# Substitutions at a Nanobody–UvsY Interface, Worked Step by Step

The target is UvsY, the phage T4 protein that helps load the UvsX recombinase onto single-stranded DNA. The sequence used here may be one domain of it. Every structure and every binding outcome below is computed, not measured in a laboratory.

Target sequence (UvsY): MTLEELQEQVDKDLKINETELDLESLKTPQLHNKYLKHYNNFKLLLTRAESDYKILKRVKWEYYTGKASPKIYQEKPFNLKIMKSDIDKYLESDEELIKAKQKIDYLETIVNYLDRTLKTISSRDWQIRNSIEWRKFTSGAI

Starting binder, a nanobody: QVQLVESGGGLVQPGRSLRLSCAASGYDIIGDYLAWYRQAPGKQRELVASILSELFPKYADSVKGRFTISRDNGKNTVYLQMNSLKPEDTAVYYCNVWLLDYWGQGTQVTVSS

Residues are numbered sequentially along each chain, not by an antibody scheme.

The site lies mostly on target helices. It mixes greasy residues (Ile55, Val59, Tyr63, Ile72, Leu107) with acids (Asp52, Glu95, Glu96) and bases (Arg48, Lys99, Lys103), and Lys76 sits in a nearby loop. In the starting model, the binder's CDR1 faces the charged part: Asp28 forms a salt bridge with Lys99, Asp32 forms one with Lys103, and Ile30 lies against Glu95, Glu96 and Lys99. In CDR2, Leu52, Leu55 and Phe56 cover greasy target residues, Ser53 hydrogen-bonds to Glu96, and Glu54 pairs with Lys76. In CDR3, Trp98 rests on Arg48 and Asp52, while Leu99 rests on Ala49, Lys103 and Leu107.

Each step asks what a change does to the current lead, which at first is the starting design.

## Step 1: L52M and L99E

What happens when CDR2 Leu52 becomes the more flexible methionine and CDR3 Leu99 becomes a negatively charged glutamate?

Result: The pair is inferior by the score, and the lead stays unchanged. Leu52 had covered target Asp52 and Ile55, and Leu99 had covered Ala49, Lys103 and Leu107. The model places neither new side chain reliably. A charge at 99 probably suits the greasy part of that pocket poorly, although the two substitutions are not separated.

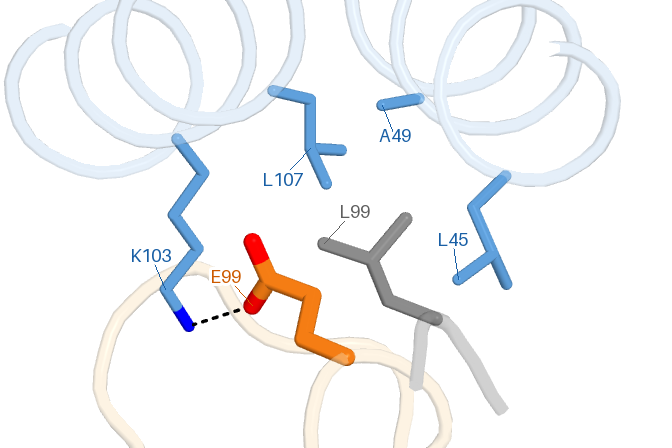
Close-up of L99E with target residues Leu45, Ala49, Lys103 and Leu107; the old side chain is gray, the new one orange and the target blue. These views use one predicted model apiece and draw its polar contacts as dashes; a bond that most other predictions lack is treated as absent in the text.

## Step 2: S53H and L100Y

Can CDR2 Ser53 grow into histidine while CDR3 Leu100 becomes tyrosine?

Result: Together these substitutions are predicted to be strongly damaging, so neither is kept. Ser53 had hydrogen-bonded to target Glu96, whereas Leu100 had only grazed Leu45 and Leu107. No trustworthy placement emerges for either replacement. The larger ring at 53 may not fit where a small serine did, but the pair leaves the blame unassigned.

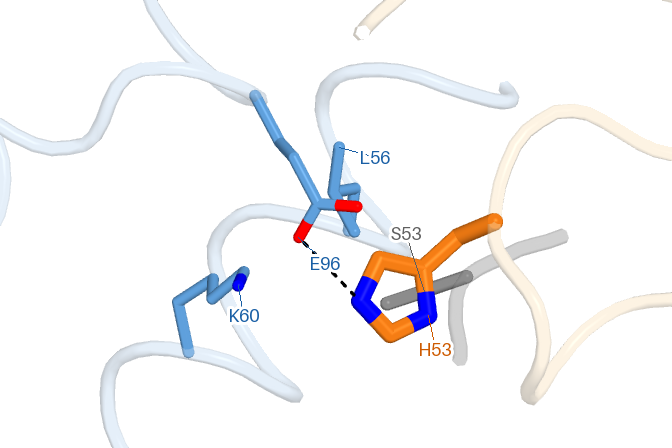
Close-up of S53H with target residues Leu56, Lys60 and Glu96.

## Step 3: S53F and F56E

Within CDR2, what if Ser53 becomes a bulky phenylalanine and Phe56 an acidic glutamate?

Result: Far inferior by the score, this pair is set aside. The original Ser53 bonds to Glu96 and the original Phe56 lies on Val59; the modelled positions of their replacements cannot be trusted. Phenylalanine cannot replace serine's hydrogen bond, and glutamate is a poor match for greasy Val59. Either could plausibly contribute to the loss.

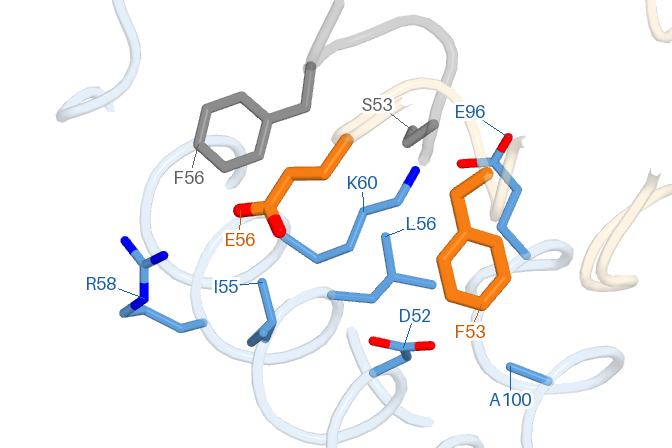
Close-up of S53F and F56E with target residues Asp52, Ile55, Leu56, Arg58, Lys60, Glu96 and Ala100.

## Step 4: Y33F

Does CDR1 Tyr33 need its hydroxyl group, the only thing removed by a change to phenylalanine?

Result: The substitution is predicted to be tolerated, with the score essentially level, and the lead keeps Tyr33. Both side chains make only slight contact with target Asp52. With so little contact at this position, losing one polar group would be expected to matter little.

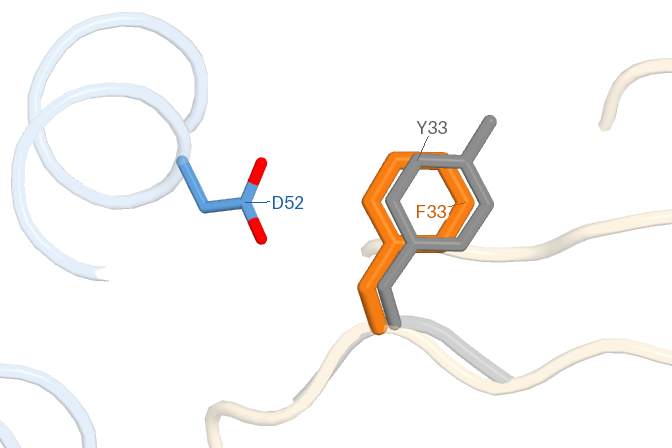
Close-up of Y33F with target residue Asp52.

## Step 5: W98K

What if the large aromatic Trp98 in CDR3 gives way to a positively charged lysine?

Result: W98K is superior by the score and becomes part of the current lead. Trp98 had rested on Arg48 and Asp52; Lys98 now sits near Arg48, a like charge. Elsewhere, Tyr33 settles against Asp52, while Asp32 loses its salt bridge with Lys103. These contacts do not clearly account for the gain, though acidic Asp52 nearby may make a positive charge acceptable.

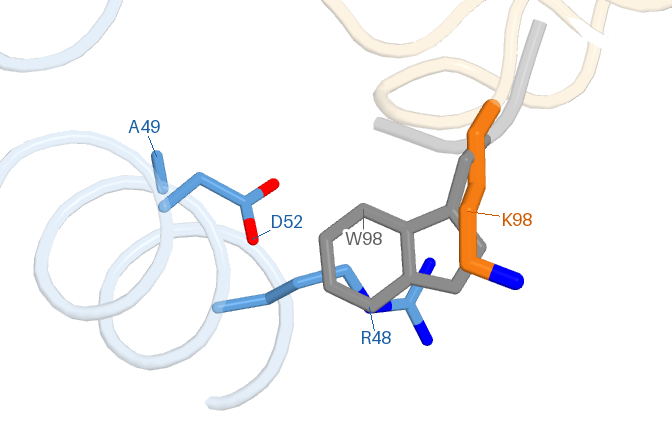
Close-up of W98K with target residues Arg48, Ala49 and Asp52.

## Step 6: I30E

Could a glutamate in place of CDR1 Ile30 make better use of the charged residues around it?

Result: It is predicted to be damaging, and Ile30 remains. The glutamate does gain a salt bridge with target Lys99, and it keeps both the surrounding packing and the backbone hydrogen bond to Lys103. It also comes close to Glu95, another acid. Repulsion there probably offsets the new attraction.

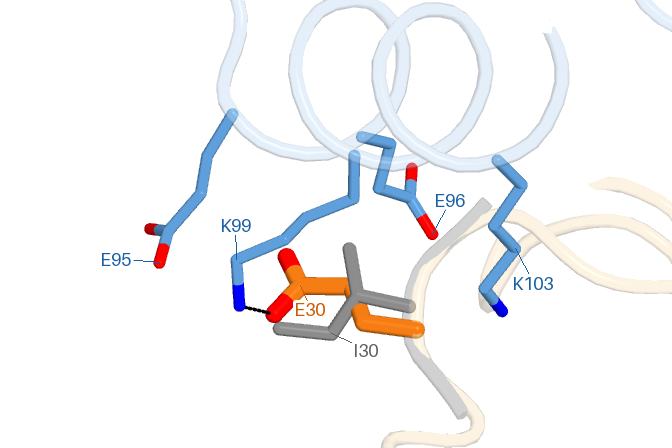
Close-up of I30E with target residues Glu95, Glu96, Lys99 and Lys103.

## Step 7: F56S

How much does the design rely on the aromatic ring of CDR2 Phe56, if small, polar serine takes its place?

Result: By the score there is practically no difference, so the substitution counts as tolerated but is not carried forward. Phe56 lies against Ile55 and Val59; Ser56 still meets Val59 but gives up Ile55. The ring's extra coverage appears to add little in this version of the design.

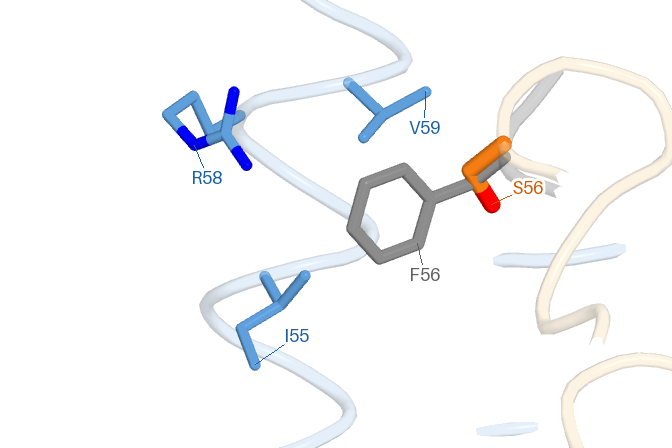
Close-up of F56S with target residues Ile55, Arg58 and Val59.

## Step 8: G31L

Is there room for a leucine at CDR1 Gly31, where the binder has no side chain at all?

Result: G31L is far inferior by the score, and glycine stays. Gly31 lightly touches Glu96, Ala100 and Lys103, while the leucine has no dependable modelled position. The likely reason is size: the glycine already touches the target, which leaves little space for a side chain.

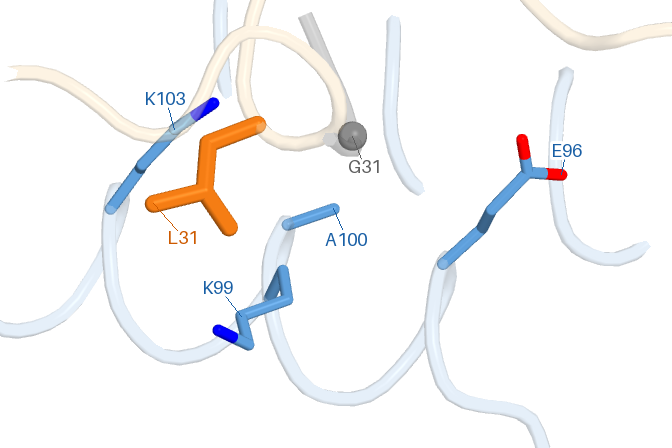
Close-up of G31L, laid onto the earlier design's pose, with target residues Glu96, Lys99, Ala100 and Lys103.

## Step 9: Y27S

What does CDR1 lose or gain if Tyr27 is trimmed to serine?

Result: The trimmed version is inferior by the score, and the lead retains Tyr27. The tyrosine lies along target Lys103; the serine has no lasting contact. Asp32 regains its salt bridge with Lys103, but Ile30 loses its backbone hydrogen bond to the same lysine. Serine is probably too small to replace the tyrosine's coverage.

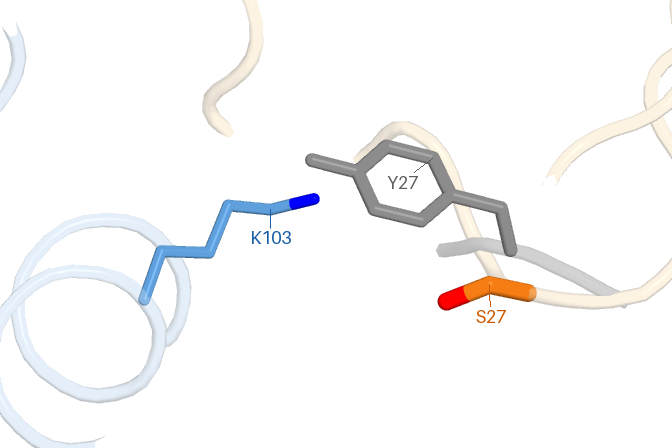
Close-up of Y27S with target residue Lys103.

## Step 10: L52I and F56Y

What do two conservative changes in CDR2 do together, Leu52 to isoleucine and Phe56 to tyrosine?

Result: The pair is predicted to be advantageous, and both substitutions enter the current lead. Residue 52 trades contact with Ile55 for contact with Asp52 while keeping Leu56. Tyr56 covers Ile55 and Val59, just as Phe56 did. Lys98 gains a salt bridge with Asp52, and Leu55 gives up Ile72. That new charge pairing may help, but the credit cannot be divided between the two substitutions.

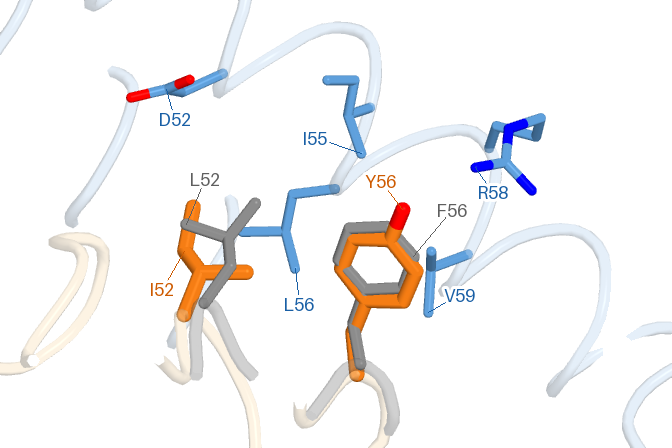
Close-up of L52I and F56Y with target residues Asp52, Ile55, Leu56, Arg58 and Val59.

## Step 11: I29P

What does a rigid proline do in place of Ile29 in CDR1?

Result: Superior by the score, I29P joins the current lead. Ile29 only skims target Lys103, and Pro29 has no stable contact with the target. The contacts therefore do not explain the improvement. Proline restricts the backbone, so a steadier loop is one possibility, but nothing here tests it.

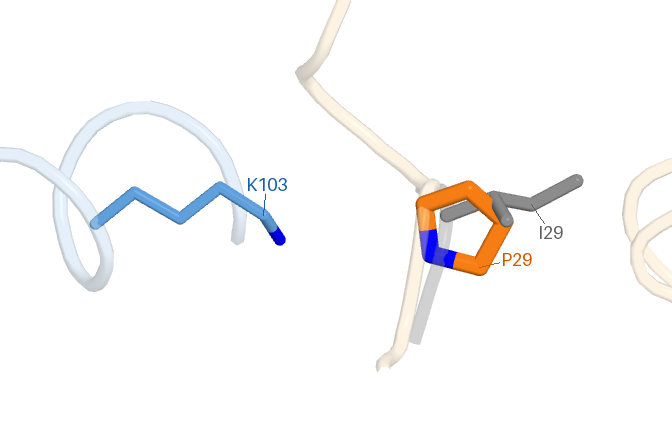
Close-up of I29P with target residue Lys103.

## Step 12: Y33F

The lead has changed since Y33F was first tried; does removing the hydroxyl of Tyr33 have the same effect now?

Result: This time it is predicted to be severely damaging, and Tyr33 stays. Both versions lie against Asp52, but with phenylalanine the framework residue Asn73 loses its hydrogen bond to Glu96. In step 4, Tyr33 hardly met Asp52; here it sits firmly against that acid, where a polar hydroxyl may be worth more.

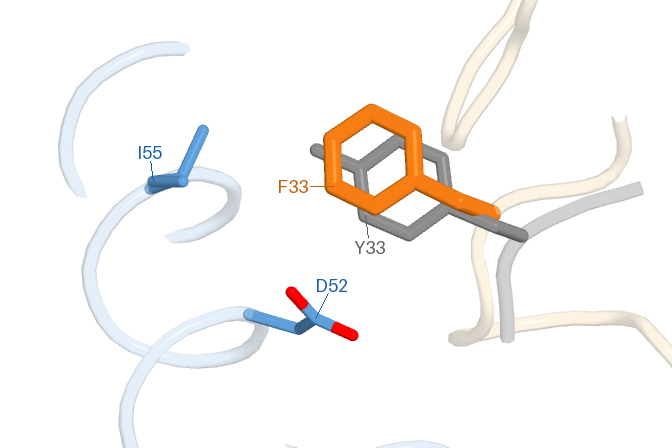
Close-up of Y33F with target residues Asp52 and Ile55.

## Step 13: Y27D and G31Y

Could an acid at position 27 and a large aromatic at position 31 strengthen CDR1?

Result: The combination is far inferior by the score and is not adopted. Tyr27 had covered Lys103, and Gly31 had lightly touched Glu96, Ala100 and Lys103. Neither replacement settles into a believable position. Bulk at 31 is a reasonable suspect, since leucine also fares badly there, but the share due to Y27D is unknown.

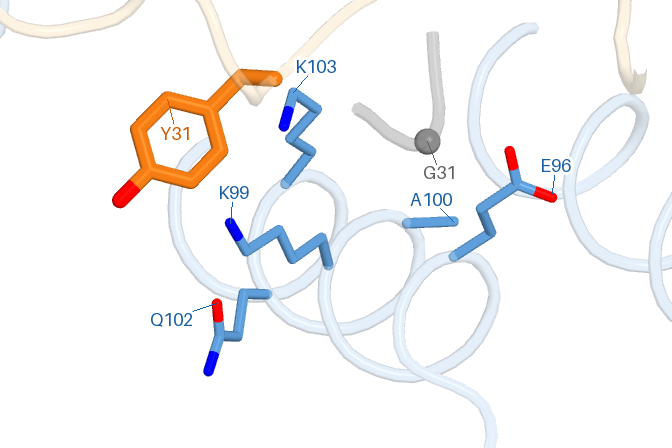
Close-up of G31Y, laid onto the earlier design's pose, with target residues Glu96, Lys99, Ala100, Gln102 and Lys103.

## Step 14: L100F

What if CDR3 Leu100 becomes phenylalanine, which is larger but still greasy?

Result: L100F is predicted to be advantageous, and the current lead takes it up. Leu100 had only a glancing contact with Leu45. Phe100 lies against Leu45, Tyr106 and Leu107, so the gain probably comes from its wider nonpolar surface meeting greasy and aromatic neighbors.

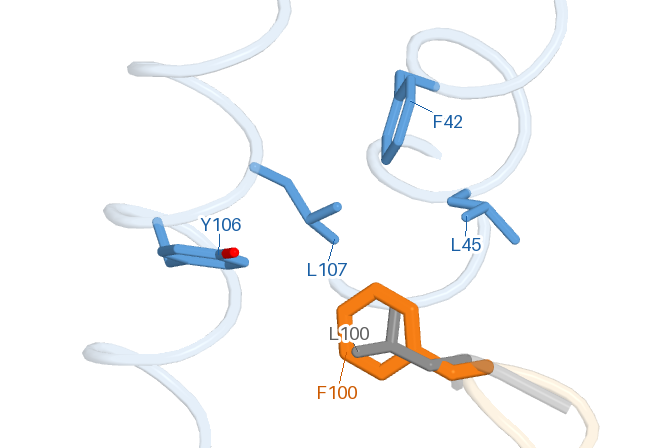
Close-up of L100F with target residues Phe42, Leu45, Tyr106 and Leu107.

## Step 15: L34I

Does it matter if Leu34, at the end of CDR1, becomes its isomer isoleucine?

Result: The swap is inferior by the score, and Leu34 is kept. Neither side chain has a steady contact with the target. Elsewhere, Arg71 gains a salt bridge with Glu96 while Asn73 loses its hydrogen bond to that residue. This exchange does not clearly explain the loss; an effect inside the binder is possible but unproven.

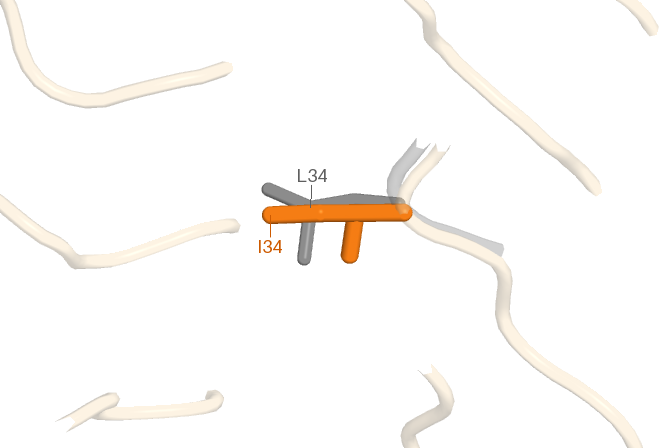
Close-up of L34I, with no target residue close enough to be drawn.

## Step 16: S53Y

How does CDR2 respond when Ser53 alone becomes tyrosine, which is bulky but keeps a hydroxyl?

Result: S53Y is predicted to be strongly damaging, and serine remains. Ser53 hydrogen-bonds to Glu96; the model offers no reliable position for Tyr53. As tyrosine also carries a hydroxyl, size is the more likely problem.

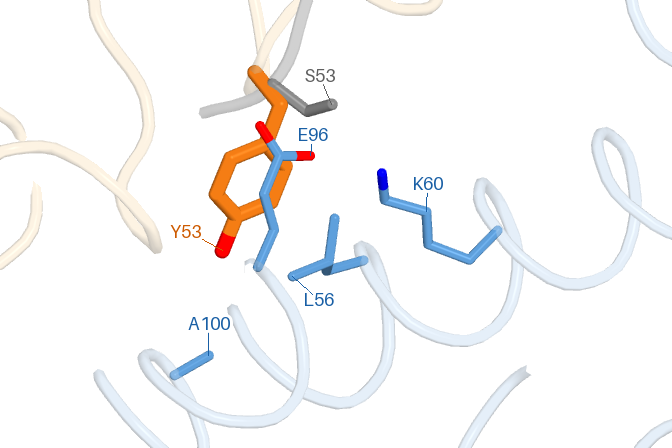
Close-up of S53Y with target residues Leu56, Lys60, Glu96 and Ala100.

## Step 17: L55V and L99V

Can CDR2 Leu55 and CDR3 Leu99 both be shortened to valine?

Result: Far inferior by the score, the pair is rejected. Leu55 covers Val59, Lys60 and Tyr63, but Val55 shifts to Ile72 and Glu75. Val99 keeps Ala49 and Lys103 but loses Leu45 and Leu107. Phe100 also loses Leu45, and Tyr56 exchanges Ile55 for Ile72. New contacts from Ile30 to Glu95 and from the Lys98 backbone to Arg48 do not make up for this. Shorter side chains probably cover the greasy surface less well, though the two changes are not separated.

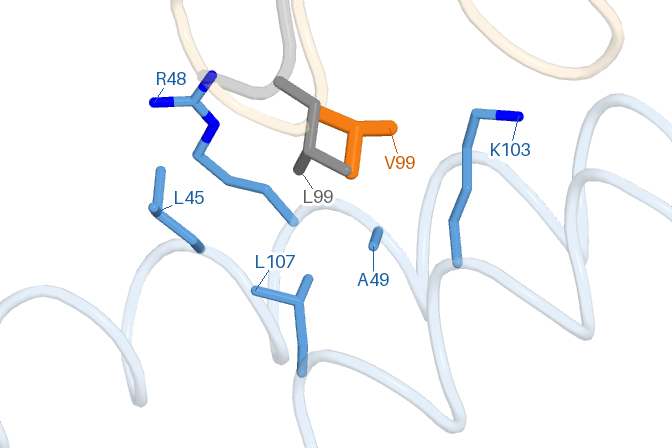
Close-up of L99V with target residues Leu45, Arg48, Ala49, Lys103 and Leu107.

## The final design

The overall best is the lead from step 14, which carries W98K, L52I, F56Y, I29P and L100F. It is far superior to the starting design by the score, and its predicted interface is modelled with confidence.

Final binder sequence: QVQLVESGGGLVQPGRSLRLSCAASGYDPIGDYLAWYRQAPGKQRELVASIISELYPKYADSVKGRFTISRDNGKNTVYLQMNSLKPEDTAVYYCNVKLFDYWGQGTQVTVSS

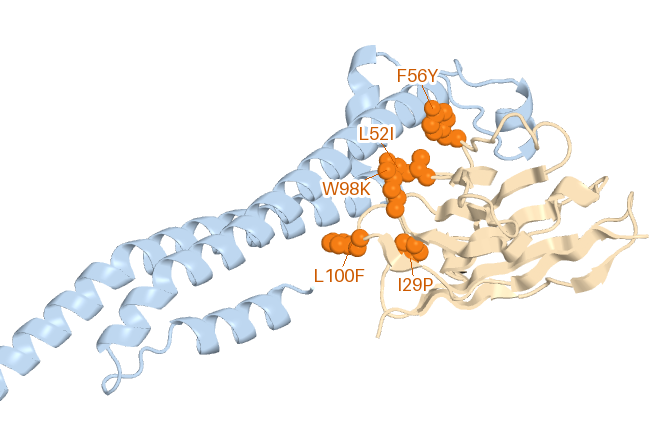
The whole final complex, with the target pale blue, the binder pale orange and the side chains that differ from the start shown as orange spheres.

## What this target wants from a binder

The predictions favor a CDR1 that meets the charged helices without crowding them. Asp28 pairs with Lys99, Tyr27 covers Lys103, and Ile30 does better than an acid placed near Glu95. Position 31 favors glycine. Tyr33 is worth keeping once it rests on Asp52, although its hydroxyl seems dispensable in the earlier context. Pro29 helps for reasons the contacts do not show.

In CDR2, position 53 favors a small serine that bonds to Glu96: tyrosine alone fails, and histidine and phenylalanine fail in pairs. Greasy side chains suit positions 52 and 55, although they are tested only in combinations. Position 56 is more forgiving, since serine is tolerated and tyrosine belongs to a favorable pair.

In CDR3, Lys98 can pair with Asp52, and Phe100 fills a greasy patch around Leu45, Tyr106 and Leu107. Leu99 appears to belong in the neighboring pocket, but both of its replacements are tried alongside other changes. The predictions advise against bulk at 31 and 53, an acid at 30 and, more tentatively, shortened side chains at 55 and 99.